# Reshaping a nanobody against a DUF3139 domain-containing protein

Our target was a DUF3139 domain-containing protein from Bacillaceae: MKKKVVKILLVMSVGMNAYWLVKHYAFDRMYDPDEKEQIILNEMIQRTIESKDYQEIAKTKDIKAIESSMDKNKGGRYPYYFNVSVRTTEGTYLFGCSDEQCTDIEKYGETYSIYQDEKPRLPLE

Our starting binder was this nanobody: QVQLQESGGGLVQAGSSLRLACAATGSSFRINIMGWYRQAPGKQRGMVAIISSSGRTTYADSVKGRFTISRDNAKNTVYLQMNSLKPEDTATYYCHALLSRYGSGSVTAYFYWGQGTQVTVSS

Let me show you the site. The target offered a helical face, from Q38 to T60, beside a strand from K64 to M70. The binder's CDR1 and CDR2 met the helical face, while CDR3 touched both and paired with the strand, backbone to backbone. I number each chain sequentially, without an antibody scheme.

Every structure and change in binding here was computed, not measured. Each design was compared with the best so far, which I'll call the working design.

## CDR3, between helix and strand

We began with L98Y, S100K and T108R, and the predicted verdict was an impaired binder. Binder S100 had hydrogen-bonded to target N42, while L98 and T108 had only grazed the target. A long lysine may have fitted poorly there, but this variant could not be placed reliably, and no single replacement could be blamed.

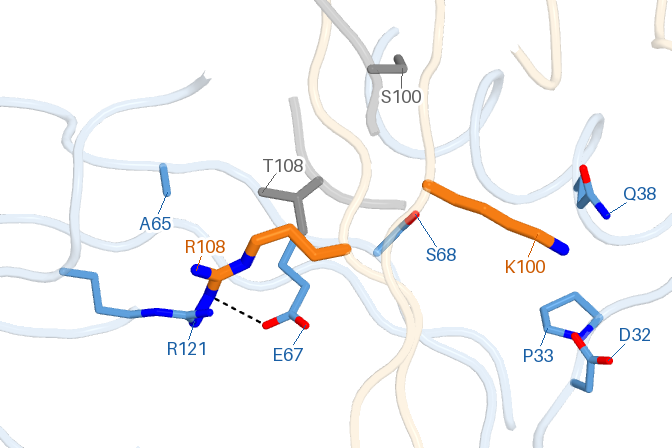
T108R and S100K near target Q38, A65 and E67, with old side chains gray, new ones orange and target residues blue. The close-ups each come from a single predicted structure, whose polar contacts are dashed; a bond that most other predictions lack is treated as absent in the text.

S100R and Y102T, placed in the starting binder, shifted predicted binding unfavorably. Both original residues had hydrogen-bonded to target N42, and the tyrosine had rested against target Q38. The new arrangement was uncertain, though arginine may have been too long, or threonine too short.

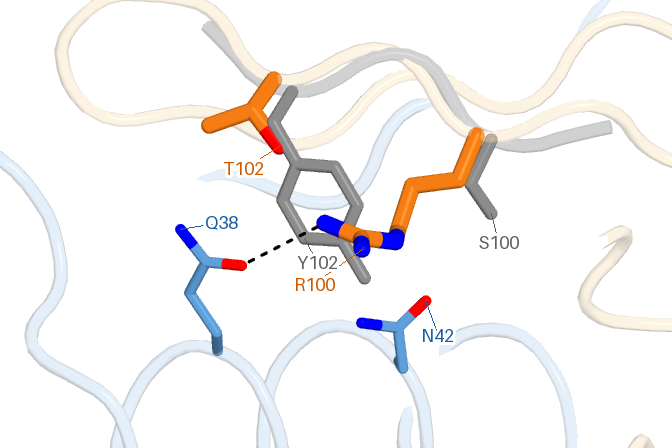
S100R and Y102T beside target Q38 and N42.

Y102H with A109T was expected to weaken the complex. Binder A109 had lain against target I45 while pairing with the backbone of target I66. A branched threonine might have crowded that spot, or histidine might have missed the tyrosine's contacts; without a dependable structure, I couldn't say.

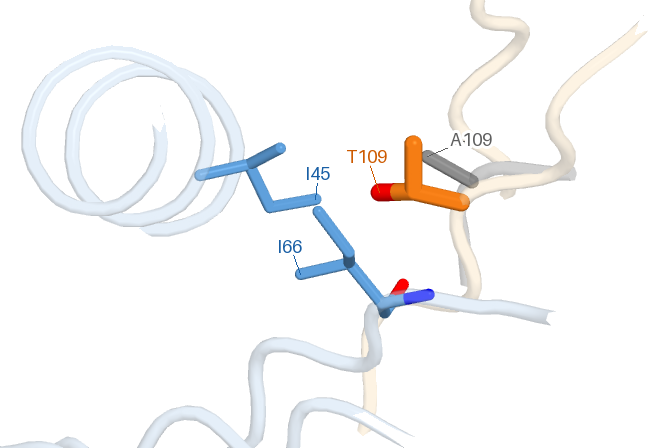
A109T, overlaid on the earlier pose, beside target I45 and I66.

With F111L in place, the binder plausibly bound far better, by prediction. The phenylalanine had touched target I63 and I66. Leucine kept both, reached target A65 and formed a backbone hydrogen bond with target K64. Binder R45 also gained a hydrogen bond to the backbone of target A58. The smaller hydrophobic side chain probably let the strands pair further. This became the working design.

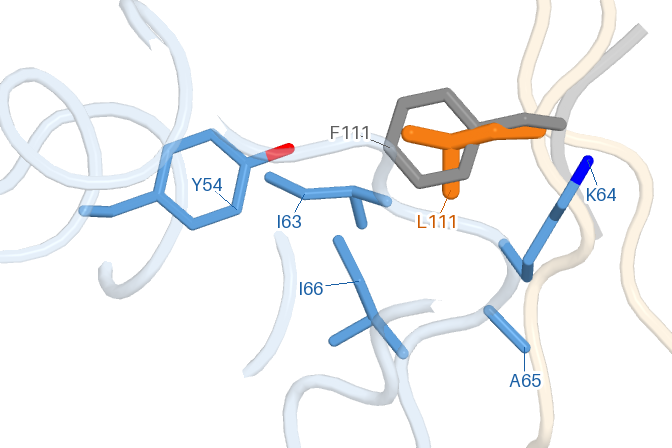
F111L among target Y54, I63, K64, A65 and I66.

## The polar side of the helix

Predicted binding after R56E was far worse than that of the working design. The arginine had formed salt bridges with target E43 and E50 and leaned on target Q46, despite the target's positive R47 nearby. No reliable pose emerged, but glutamate would presumably have been repelled by both acids.

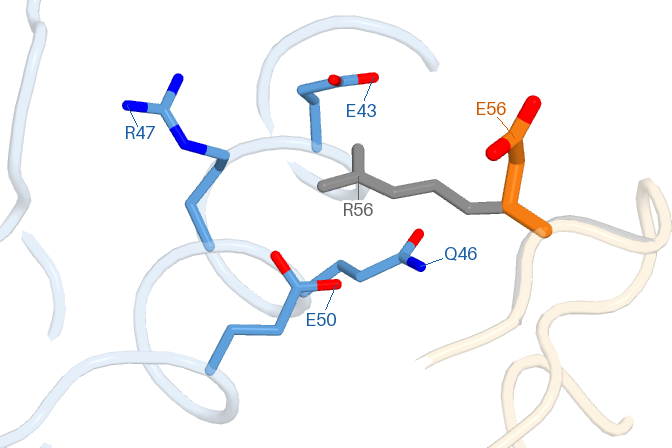
R56E, overlaid on the earlier pose, with target E43, Q46, R47 and E50.

Judged against the working design, N32P conferred essentially no change in modelled binding. Proline gave up the asparagine's hydrogen bond to target N42, while binder S100 picked one up, perhaps compensating. The replacement was not kept.

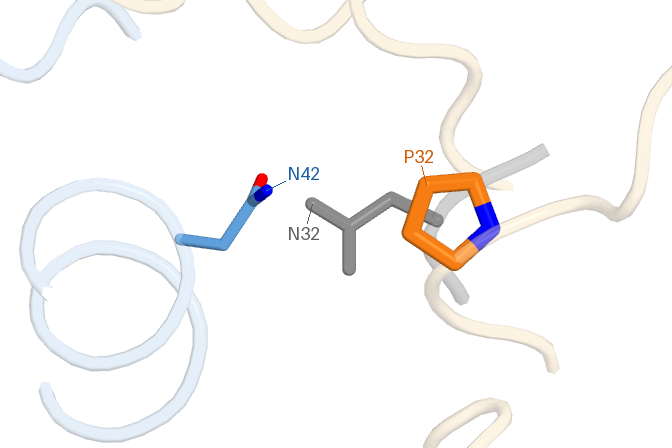
N32P beside target N42.

Next came Y102L, and the computed verdict was a weaker binder. Leucine still touched target Q38 but lost the tyrosine's packing and hydrogen bond with target N42. Elsewhere, binder S106 gained contact with target E67, while binder R56 left target Q46. I inferred that the tyrosine's reach and hydroxyl suited this polar patch.

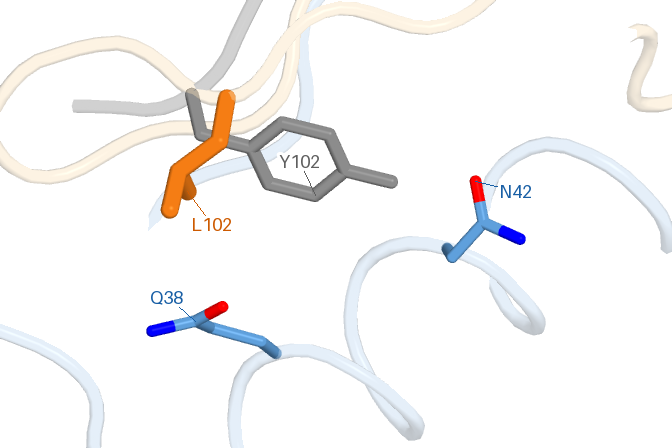
Y102L beside target Q38 and N42.

R56Y, placed in the working design, shifted predicted binding sharply for the worse. The variant had no trustworthy placement. Neutral tyrosine could not supply the salt bridges to target E43 and E50, which suggested that merely avoiding a negative charge was not enough.

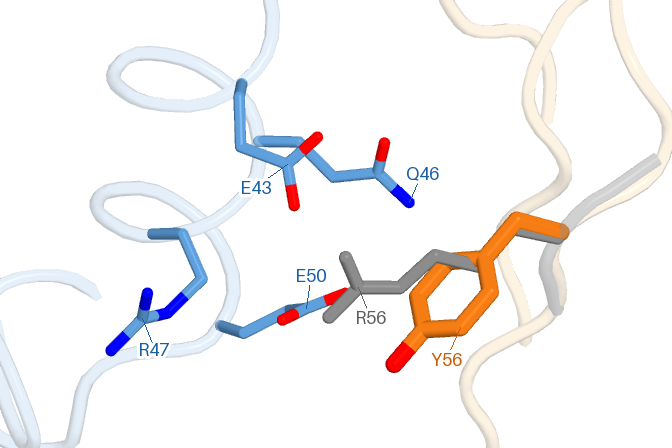
R56Y, overlaid on the earlier pose, with target E43, Q46, R47 and E50.

R30K with T58L was expected to weaken the complex greatly. Binder R30 had only brushed target Q38, and lysine made no lasting contact. At binder position 58, leucine still touched target E50 but lacked the threonine's hydrogen bond, and the whole binder shifted. A larger, greasy side chain may have sat badly against that acid, although neither replacement was tested alone.

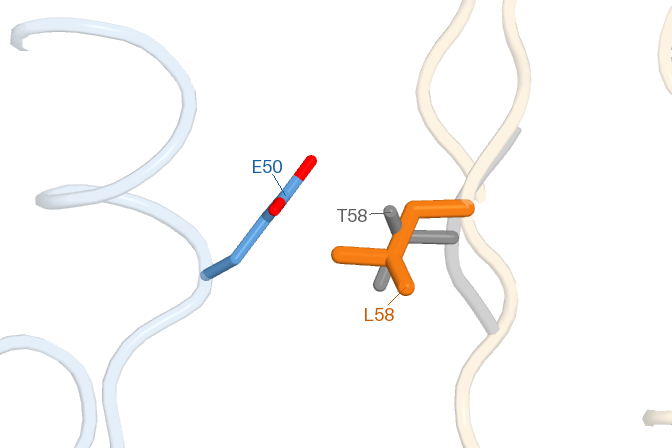
T58L beside target E50.

## The hydrophobic seam and its edges

With I33Q, G105D and V107H in place, the binder was predicted to bind far worse. Binder I33 had rested on target Q46, and binder G105 had paired with the backbone of target M70. Binder V107 had covered target L41 and I45 while pairing with target S68. Polar, bulkier residues may have disrupted this close fit, but the new geometry remained unresolved.

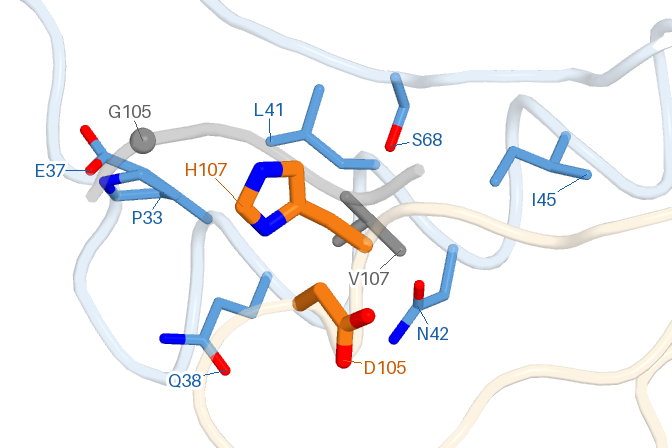
V107H and G105D near target P33, E37, L41, I45 and S68.

Computed binding after R56N and V107S was far below that of the working design. Asparagine lacked the charge for the salt bridges, and serine lacked valine's hydrophobic surface for target L41 and I45. Either loss could have mattered, and no convincing complex emerged.

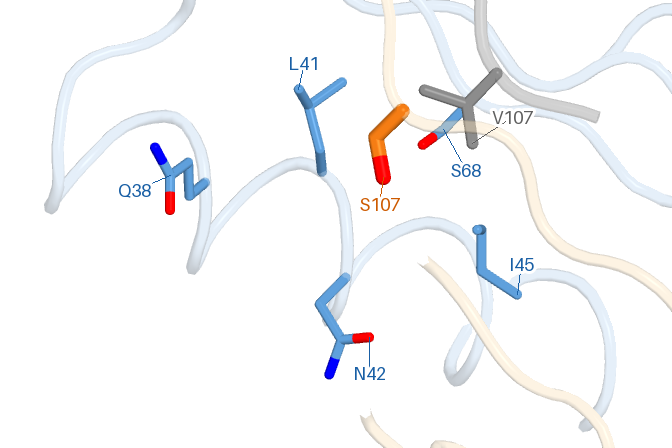
V107S near target L41, I45 and S68.

Judged against the working design, L98F with S100N conferred improved predicted binding. The leucine had touched target I49; phenylalanine spanned target I49 and I66, linking helix to strand. Asparagine hydrogen-bonded to target N42, which serine had by then barely reached. Binder N32 and Y37 gained hydrogen bonds to target Q46 and Q55, respectively, although binder T58 lost its hold on target E50. Fuller packing and better polar reach may both have helped. Both replacements joined F111L in the working design.

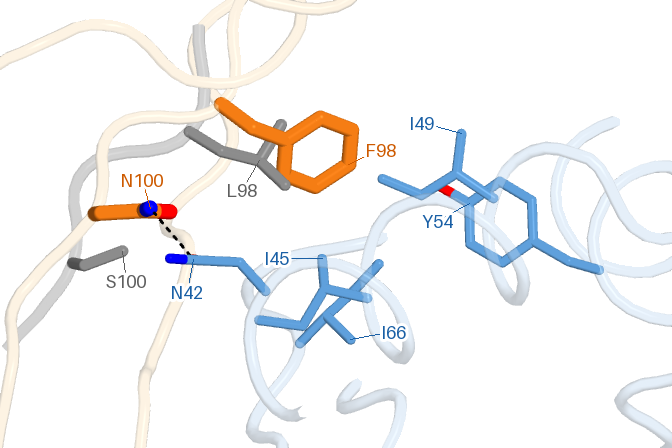
L98F and S100N among target N42, I45, I49, Y54 and I66.

For F98Y, G105A and Y110K, the predicted verdict was a severely impaired binder. The new tyrosine lay against target I45, Q46 and I49 but left target I66. Alanine lost the glycine's backbone bond to target M70, and lysine lost the ring's contact with target A65. Binder R45 also released the backbone of target A58 and K61. Despite some new contacts elsewhere, the replacements together seemed to loosen the grip on the strand.

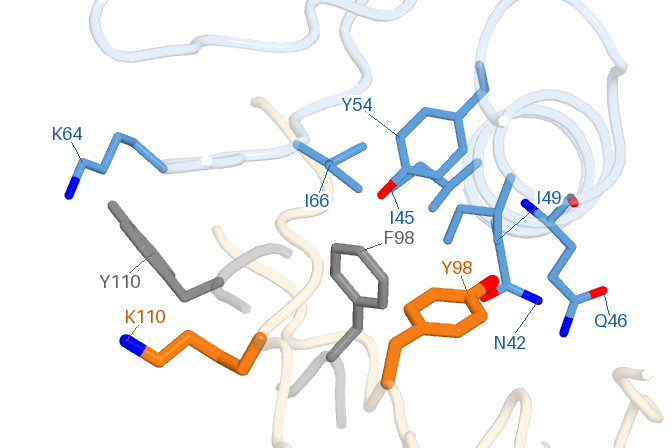
F98Y and Y110K with target I45, Q46, I49, K64 and I66.

R56P and F98Y, placed in the working design, moved modelled binding steeply downward. Proline could not reproduce the arginine's salt bridges or its hydrogen bond to target Q46, and tyrosine added a hydroxyl where phenylalanine had met target I49 and I66. The pose was uncertain, and earlier designs suggested that losing the arginine could have sufficed.

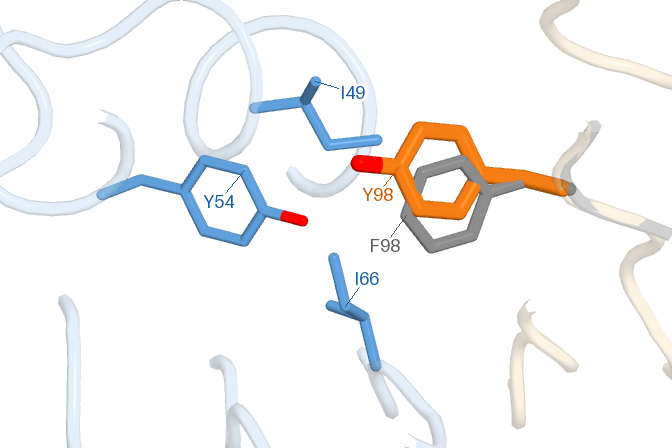
F98Y, overlaid on the earlier pose, with target I49, Y54 and I66.

T58S, L99E and Y110F together were expected to strengthen the complex. Serine settled against target E50, which threonine had been only skimming. Phenylalanine kept the contact with target A65, and binder position 99 had no steady target partner before or after. Binder R56 gained packing and a backbone hydrogen bond with target Q46, while binder N32 and Y37 lost their hydrogen bonds. These exchanges did not clearly explain the gain. All three replacements were kept.

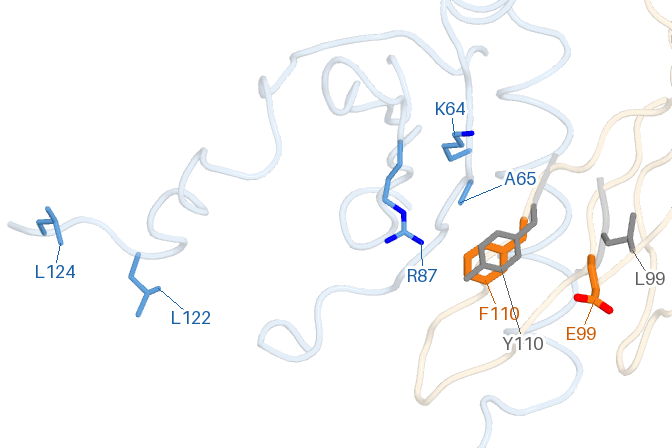
Y110F and L99E with target K64, A65 and R87.

## The whole interface

The best design carried T58S, L98F, L99E, S100N, Y110F and F111L. Its interface was modelled with confidence, and its predicted binding was far better than at the start.

Here is its sequence: QVQLQESGGGLVQAGSSLRLACAATGSSFRINIMGWYRQAPGKQRGMVAIISSSGRTSYADSVKGRFTISRDNAKNTVYLQMNSLKPEDTATYYCHAFENRYGSGSVTAFLYWGQGTQVTVSS

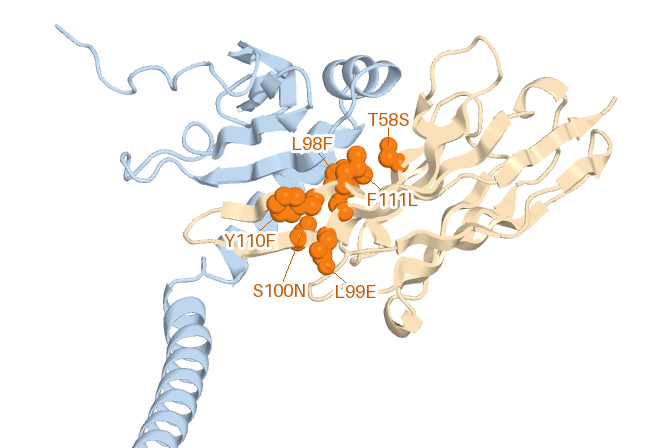
The final complex, with the target pale blue, the binder pale orange and side chains that differ from the start as orange spheres.

So what did this target want? The predictions favored a CDR3 paired with the target strand through the backbones of binder G105, V107, A109 and L111. Leucine at 111 was the only gain traced to a single replacement. They also favored compact hydrophobic side chains at binder 107 and 109, phenylalanine at 98 between target I49 and I66, and an aromatic ring at 110, although that evidence came from combined replacements.

Along the helix, they favored binder R56 bridging target E43 and E50, and binder Y102 reaching target N42. More tentatively, they favored asparagine at binder 100 and a small polar residue at 58.

Above all, the predictions argued against giving up binder R56. With less certainty, they discouraged long positive side chains at binder 100, tyrosine at 98, polar residues at 107 and anything larger than glycine at 105.